The target is a transglutaminase-like cysteine peptidase from Hyphomicrobiales, and the binder is a nanobody (VHH).

Target sequence: MKSTLYIGGVFMLAMVWLTGPALGFSRNMQTLGGTSQPIGHYNFCKLYPSECNYRTPDSAPMKLNKAAWNRMVSINAKVNRDIIPMTDQDVFGVEEFWAYPKAVGDCEDYVLLKQKLLMQMGFRASDLLITIVRQTDGSGHAVLTVRTDHGDFILDNMHDEVLLWSQTDYTFLKRQSSVNTGRWTKLQDSRATFVGSIRK

Starting nanobody: EVQLVESGGGLVQPGGSLRLSCAASGFFIFPFNVAWFRQAPGKEREFVAESGPFEILGYGASVVGRFTMSRDDSKNTVYLQMNSLRAEDTAVYYCAARASSRSSGDYDYWGQGTLVTVSS

Structure prediction before any mutation:
């Protein structure tokens, strides 16, 4: 029947729209509005003001291609390999000191270096967002979000695998604003609604 | 729950064609390499084809030139077009996925398989 062909187009569109969450936010995080800057990032911005005063119009995520994907993967693996994990207290004598690592650092330091190196390779600041998450044991952790038209991907000092944010075990709390590197935004992460998590 | 589900298997005559699909649910396939494997009764599992996020990575020697892999990330699905089918292509076909950023060969997710029978 000819209605099956226009319904076939509608079926194809409906199948496409129904194969993921109906409203499209499962690939990219949804923001909930401004929130407080982490104190370590505030102090980092005092040391490196130019890293925190970048502003850009709200723009679509970067168009991901093979070269960009390979750079994300290689920088994640390289920084993870080259920096020896230590807490800020072990290196600087204070908890939560954010700095570019030379050879030793903790999760925030990995994230800062990855952000810098990727920007030097042509990534936009609006697409490279420092992100605070909670681990399954309840502890805080910092990762780098790469915002793309294929979704938000996570560069993590604890894993060389580059996965979508929703494919990680973390709870996503807040991240840098895509329009102002000195500001932060709260994130929506209710996986019971979007990723088919089992109610506990 | 994470699943890979194969479909499109069936009975086909030698020289014929089939198109297999592997649909992912509970995760997006984009950051993954997705591969096809096959296993005939009483034989070892054999590599058939693998696709990365942006390119086809390779084909098994027994199928190169006859099989073509493709993927449609918007449908969260990969495909295996099998042409010029032969009796020795009779097997259960499995899809499997691993993160494309890993260098090791282990696959994290496996489908249940779909049977392809090539006989006159």
């Amino acid at each position: 029947m000819k209605s099956t062909l226009y319904i076939g187009g509608v079926f194809m569109l409906a199948m496409v729209w129904l194969t993921g969450p109906a409203l499209g936010f499962s690939r990219n995080m949804q923001t909930l509005g401004g929130t407080s800057q982490p104190i370590g990032h505030y102090n980092f911005c005092k040391l490196y003001p130019s890293e925190c005063n970048y502003r850009t119009p709200d723009s679509a995520p970067m168009k991901l291609n093979k070269a960009a994907w390979n750079r994300m993967v290689s920088i994640n693996a390289k920084v993870n390999r080259d920096i020896i994990p230590m807490t800020d207290q072990d290196v600087f004598g204070v908890e939560e000191f954010w700095a570019y690592p030379k050879a030793v650092g903790d999760c925030e330091d990995y994230v800062l270096l990855k952000q810098k190196l990727l920007m030097q390779m042509g990534f936009r600041a609006s697409d490279l967002l420092i992100t605070i998450v909670r681990q399954t044991d309840g502890s805080g952790h910092a990762v780098l979000t790469v915002r793309t038209d294929h979704g938000d991907f996570i560069l993590d000092n604890m894993h060389d695998e580059v996965l979508l944010w929703s494919q990680t075990d973390y709870t996503f709390l807040k991240r840098q604003s895509s329009v102002n590197t000195g500001r932060w935004t709260k994130l929506q992460d209710s996986r019971a609604t979007f990723v088919g998590s089992i109610r506990k | 729950e994470v699943q890979l589900v194969e479909s499109g298997g069936g009975l086909v005559q030698p020289g014929g064609s089939l198109r297999l699909s592997c649909a992912a649910s509970g995760f997006f396939i984009f950051p993954f390499n997705v591969a096809w494997f096959r296993q005939a009764p009483g034989k070892e599992r054999e590599f058939v084809a693998e696709s990365g996020p942006f390119e086809i990575l390779g084909y098994g020697a027994s199928v190169v030139g006859r099989f073509t892999m493709s993927r449609d990330d918007s449908k969260n699905t990969v495909y295996l077009q099998m042409n010029s089918l032969r009796a020795e292509d009779t097997a259960v076909y499995y899809c499997a996925a691993r993160a494309s950023s890993r260098s090791s060969g282990d696959y994290d997710y496996w489908g249940q398989g779909t049977l392809v029978t090539v006989s006159s």

The target site includes helical residues Lys66, Trp69 and Val73, the strand residue Phe153, and loop residues Arg27, Leu64, Asn65, His150, Asp160 to Leu164, and Gln167. Numbering is sequential along each chain and follows no antibody scheme. All structures and binding effects here come from computation rather than measurement. Each mutant is made from, and compared with, the best design so far, called the reference.

F28L+F54E is expected to be a much weaker binder than the starting design. In the reference, Phe28 of CDR1 lies against the target's Ser26, Arg27 and Leu164, while Phe54 of CDR2 covers target Leu64, Asn65, Lys66 and Trp69. The mutant cannot be placed reliably on the target. Removing both rings and adding a charge beside nonpolar residues probably costs packing, though neither mutation can be singled out.

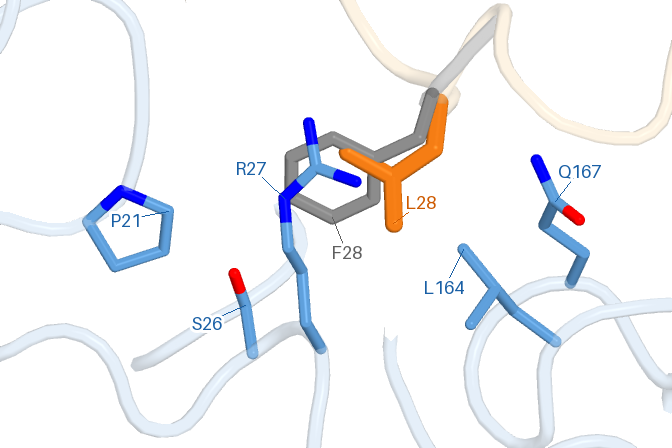
F28L near target Ser26, Arg27 and Leu164, with the old side chain in gray, the new one in orange and target residues in blue. Throughout, dashed lines are the polar contacts of just the one model drawn; only those that persist from model to model count as bonds in the text.

With F27W+R102K, predicted binding is essentially unchanged, and the reference is kept. CDR1 position 27 only grazes target Gln167 with either ring. In CDR3, Lys102 rests against target Glu161 as arginine does but lacks its salt bridge, suggesting that this pairing is dispensable.

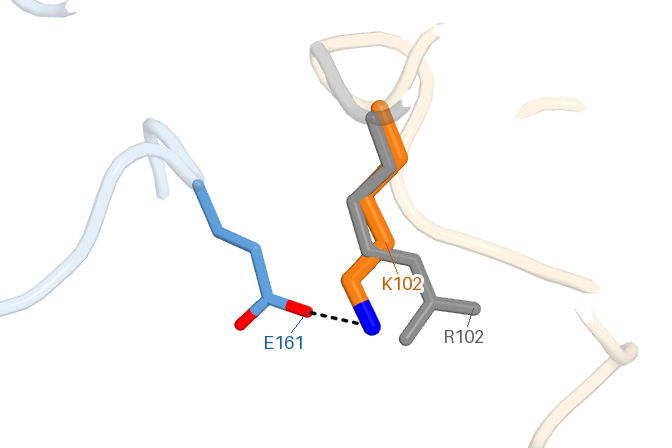
R102K beside target Glu161.

Predicted binding is far weaker for F30Y+S100G. The reference's Phe30, in CDR1, sits among target Leu64, Trp69, His150 and Phe153, and its Ser100, in CDR3, hydrogen-bonds to Trp69. No dependable complex emerges for the mutant. A tyrosine hydroxyl may fit poorly in this largely nonpolar pocket, and glycine has no side chain to offer a hydrogen bond.

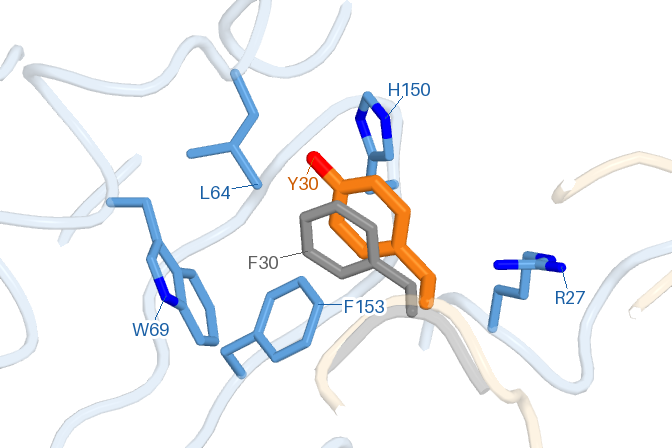
F30Y among target Leu64, Trp69, His150 and Phe153.

F30Y+S100W is also expected to be a much weaker binder, and its placement is uncertain. The same pocket and hydrogen bond are at stake, now with a bulky residue at binder position 100. Tyr30 is the common suspect, but both mutants also lose Ser100, so either change could be responsible.

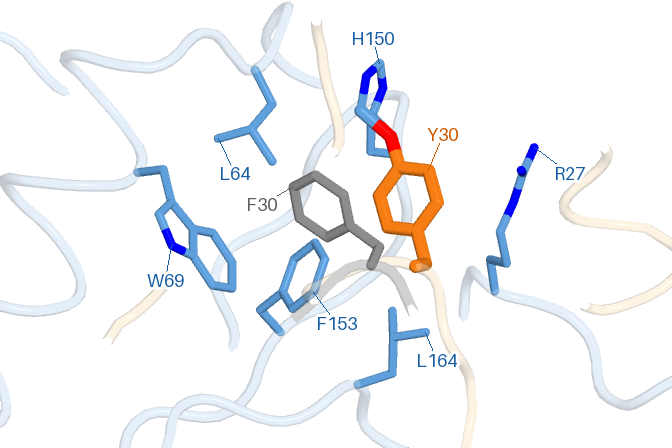
F30Y with target Leu64, Trp69, His150, Phe153 and Leu164.

P31F makes predicted binding much weaker. Pro31 of CDR1 nestles against the rings of target Trp69 and Phe153, whereas the mutant has no well-defined binding mode. Nonpolar character alone seems insufficient here, and proline's compact shape or its restraint on the backbone may be what counts.

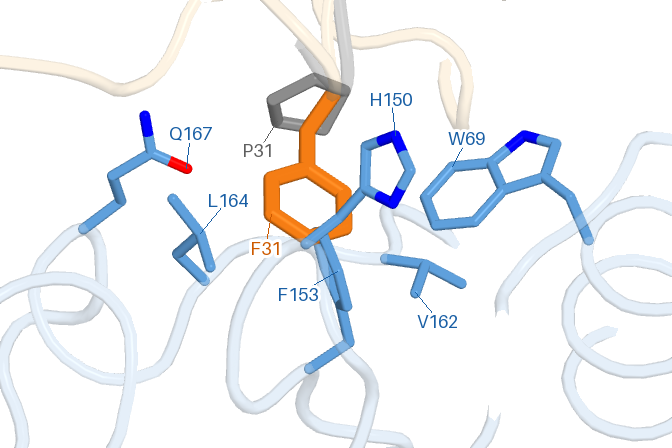
P31F near target Trp69, Phe153 and Val162.

F27I+F30L is expected to be a stronger binder and becomes the reference. The nanobody's Ile27 remains at the fringe, near target Gln167. Its Leu30 keeps contact with target Leu64, Trp69 and His150 but gives up Phe153. Nearby, binder Phe28 now reaches target Phe153, binder Pro53 meets target Trp69, and binder Phe54 meets target His150. In CDR3, Ser101 loses target Val73 and its hydrogen bond to the target's Val162 backbone, while Arg102 loses packing against target Glu161 but retains the salt bridge. The smaller leucine may let its neighbours settle closer, although its effect is not separated from that of F27I.

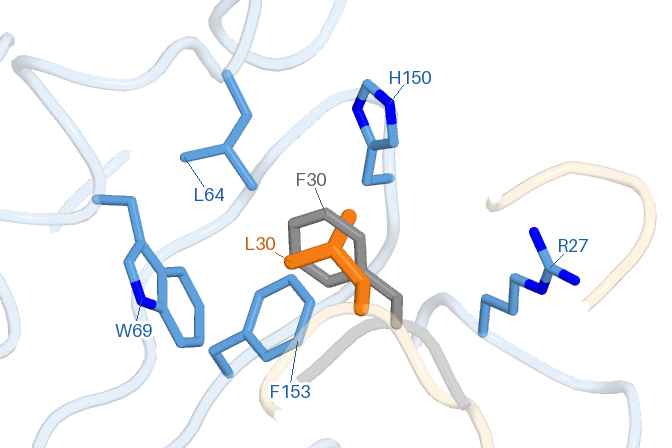
F30L among target Leu64, Trp69, His150 and Phe153.

For F28G, predicted binding is far weaker than for this new reference. Binder Phe28 spans target Arg27, Phe153 and Leu164, and with glycine there the nanobody finds no reliable position. The loss of the ring, perhaps compounded by a more flexible CDR1, is the likely cause.

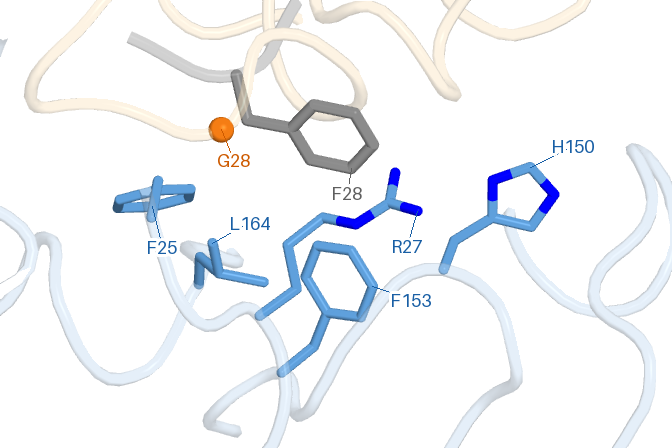
F28G near target Arg27, Phe153 and Leu164.

P31D is expected to be a much weaker binder. Aspartate puts a charge where the nanobody's proline meets target Trp69 and Phe153, and the resulting complex is uncertain. Burying that charge would be costly, but since phenylalanine also fares badly, a need for proline's shape better explains both results.

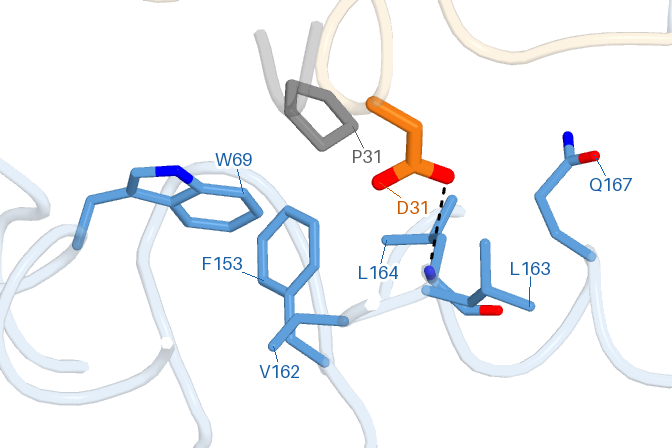
P31D near target Trp69, Phe153 and Leu164.

With F54L+R102E, predicted binding is much weaker. Binder Leu54 still touches target Leu64, Asn65 and Lys66, but falls short of Trp69 and His150, which phenylalanine reaches. Binder Glu102 replaces the salt bridge to target Glu161 with a close pair of negative charges. Lost aromatic packing and repulsion may both contribute.

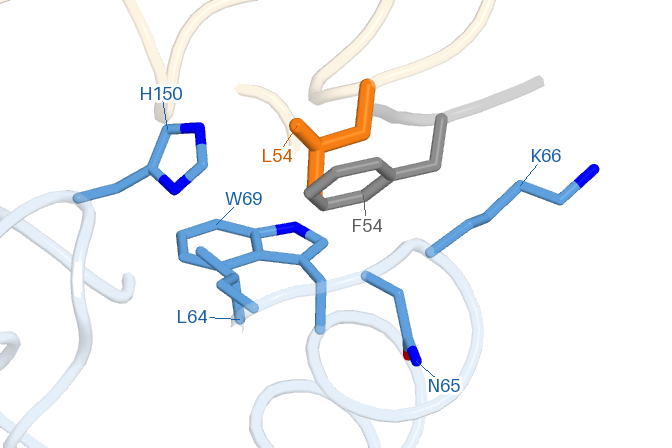
F54L with target Leu64, Asn65, Lys66, Trp69 and His150.

F28Y+S101H gives stronger predicted binding, and both mutations are carried forward. Binder Tyr28 preserves the ring's contacts with target Arg27, Phe153 and Leu164 and adds a hydrogen bond to His150. In CDR3, His101 lies against target Asp160 and Glu161, replacing serine's hydrogen bond to the Asp160 backbone. Framework Ser74 gains a backbone hydrogen bond to target Arg27, while binder Ala99 loses its packing on target Glu161. A hydroxyl with a polar partner and a broader side chain on the acidic loop are both plausible sources of the gain.

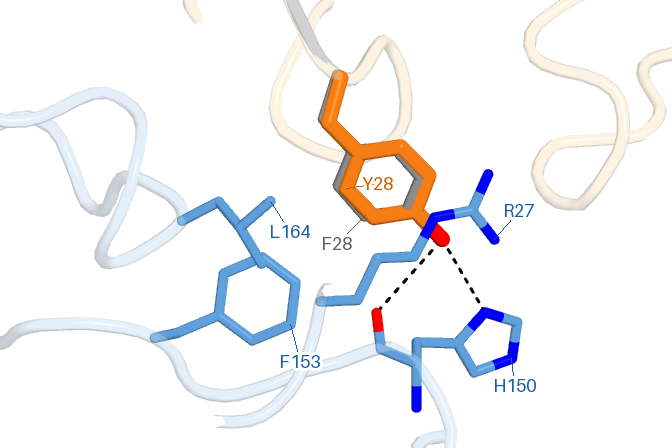
F28Y with target Arg27, His150, Phe153 and Leu164.

L30V is expected to be a far weaker binder. The reference's Leu30 contacts target Leu64, Trp69 and His150, whereas valine touches only Phe153, and the hydrogen bond from binder Ser74 to target Arg27 disappears. Valine is shorter and branches closer to the backbone, so it probably cannot fill a pocket that accepts leucine or phenylalanine.

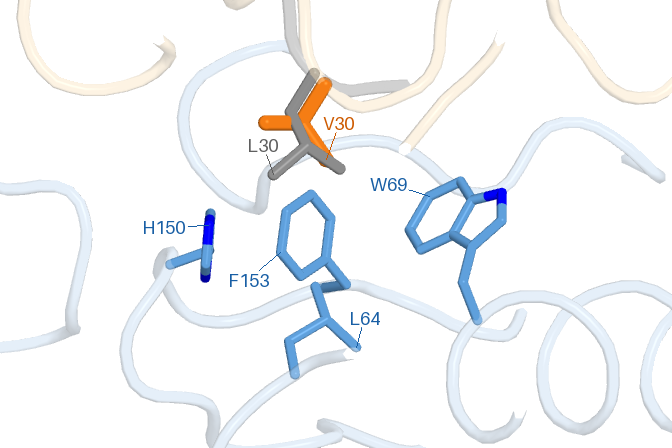
L30V among target Leu64, Trp69, His150 and Phe153.

Predicted binding for Y28M+P53R is much weaker, with no trustworthy arrangement of the two proteins. Methionine lacks both the ring that binder Tyr28 lays against target Arg27, Phe153 and Leu164 and its hydroxyl. In CDR2, arginine brings bulk and charge where Pro53 meets target Trp69. Either could account for the decline.

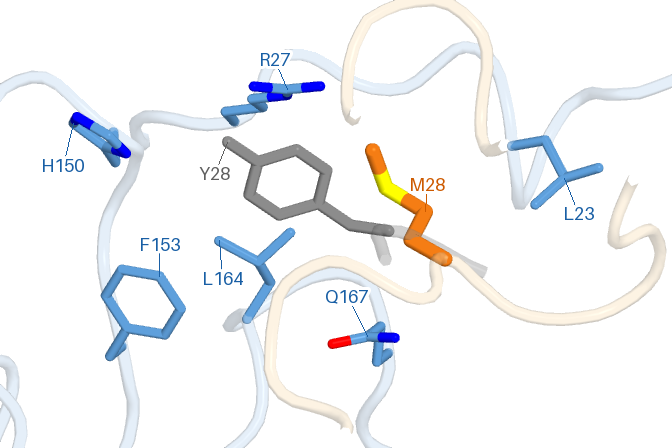
Y28M near target Arg27, His150, Phe153 and Leu164.

I27V+Y28N is expected to be a much weaker binder, and its contacts cannot be assigned reliably. Binder Ile27 only brushes target Gln167, so losing the packing and hydrogen bond of binder Tyr28 is the likelier cause. This agrees with the other mutants lacking an aromatic ring at position 28.

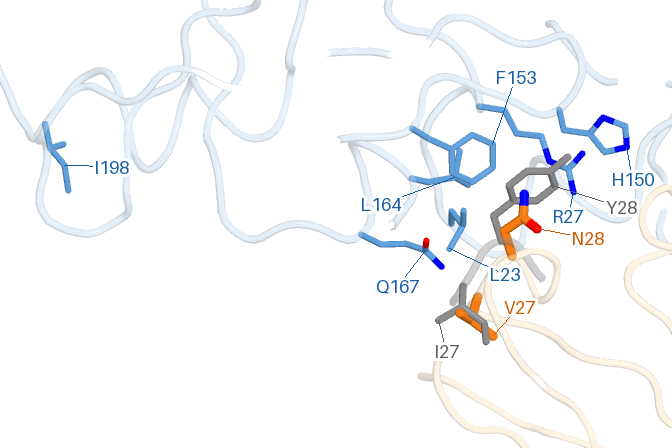
I27V+Y28N near target Arg27, His150, Phe153, Leu164 and Gln167.

With A99H, predicted binding is much stronger, and the mutant becomes the reference. Ala99 of CDR3 scarcely reaches target Glu161, while histidine packs against both Glu161 and Val162 and hydrogen-bonds to the Val162 backbone. The gain belongs to this mutation alone, probably because the imidazole fills unused space while satisfying a polar group on the target's main chain.

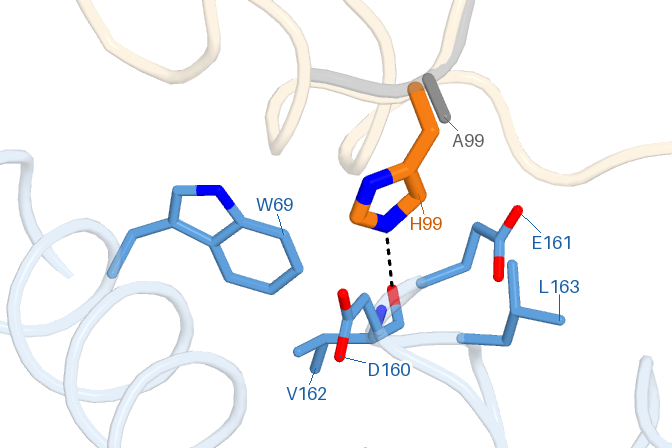
A99H beside target Asp160, Glu161, Val162 and Leu163.

P31L+H101N leaves predicted binding far weaker and the binding mode unresolved. It replaces the nanobody's proline against target Trp69 and Phe153, and its histidine against target Asp160 and Glu161. The earlier mutations at position 31 suggest that losing proline could suffice, though Asn101 may add to the cost.

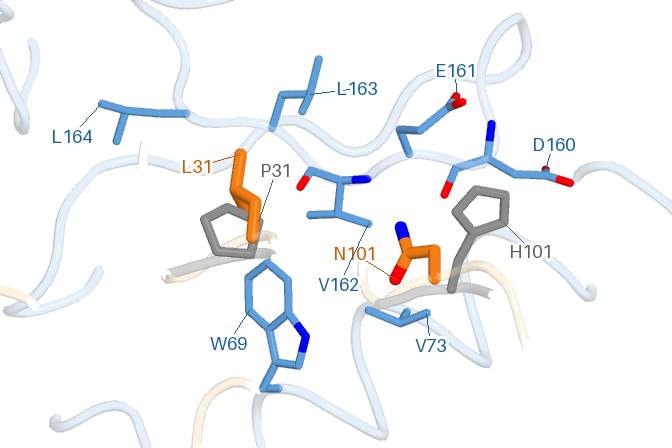
P31L+H101N near target Trp69, Asp160, Glu161 and Val162.

F54L+S100F is expected to be a much weaker binder and yields no convincing complex. In the reference, Phe54 covers target Leu64, Asn65, Kys66, Trp69 and His150, and binder Ser100 hydrogen-bonds to Trp69, so both mutations may loosen the hold on that tryptophan. Neither position is ever changed alone, leaving their shares unknown.

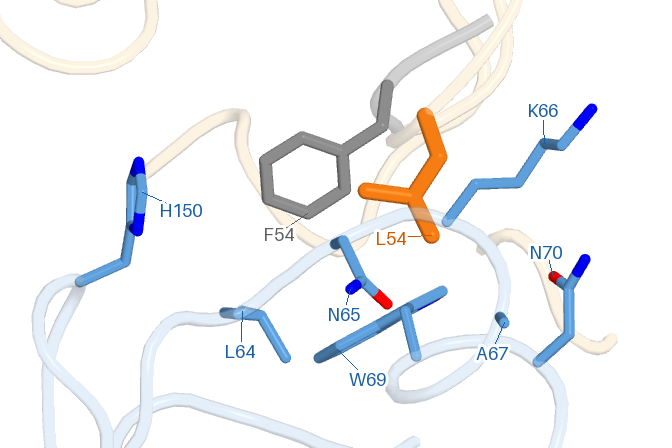
F54L near target Leu64, Lys66, Trp69 and His150.

The best design overall carries F27I+F28Y+F30L+A99H+S101H. It is expected to be a much stronger binder than the starting nanobody, and its interface is modelled with confidence.

Final nanobody: EVQLVESGGGLVQPGGSLRLSCAASGIYILPFNVAWFRQAPGKEREFVAESGPFEILGYGASVVGRFTMSRDDSKNTVYLQMNSLRAEDTAVYYCAARHSHRSSGDYDYWGQGTLVTVSS

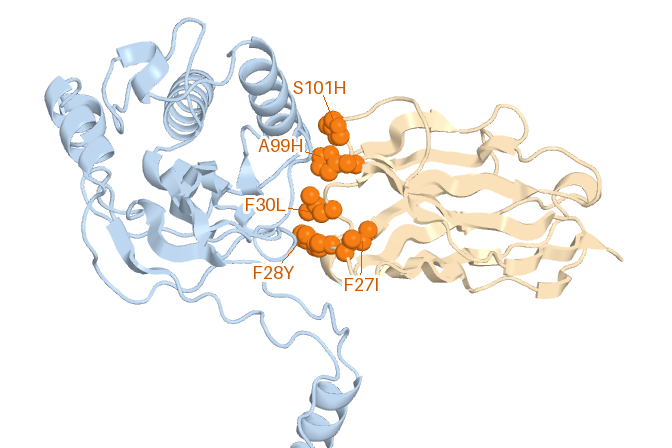
The final complex, with the target in pale blue, the binder in pale orange and side chains that differ from the start as orange spheres.

The predictions favor a binder whose CDR1 and CDR2 pack closely around the target's Leu64, Trp69, His150 and Phe153. Binder position 28 calls for an aromatic ring, with tyrosine also bonding to the backbone of target His150. Leucine suits binder position 30, proline position 31 and, on evidence from paired mutations, phenylalanine position 54. The binder's Pro53 adds packing on target Trp69, while its Phe32 touches target Leu163 and its Glu55 pairs with target Lys66, although these last two binder residues are never varied.

In CDR3, the predictions favor polar rings along the target's Asp160 to Val162, most clearly histidine at position 99 and possibly at 101, with Ser100 retained for its hydrogen bond to target Trp69. Binder position 27 appears tolerant, as does an exchange of arginine for lysine at 102. The changes to avoid are removing the ring at 28, shortening 30 to valine and replacing Pro31. Tyrosine at 30, arginine at 53, a nonaromatic residue at 54, replacement of Ser100 and an acid at 102 also look unfavorable, though each is seen only alongside another mutation.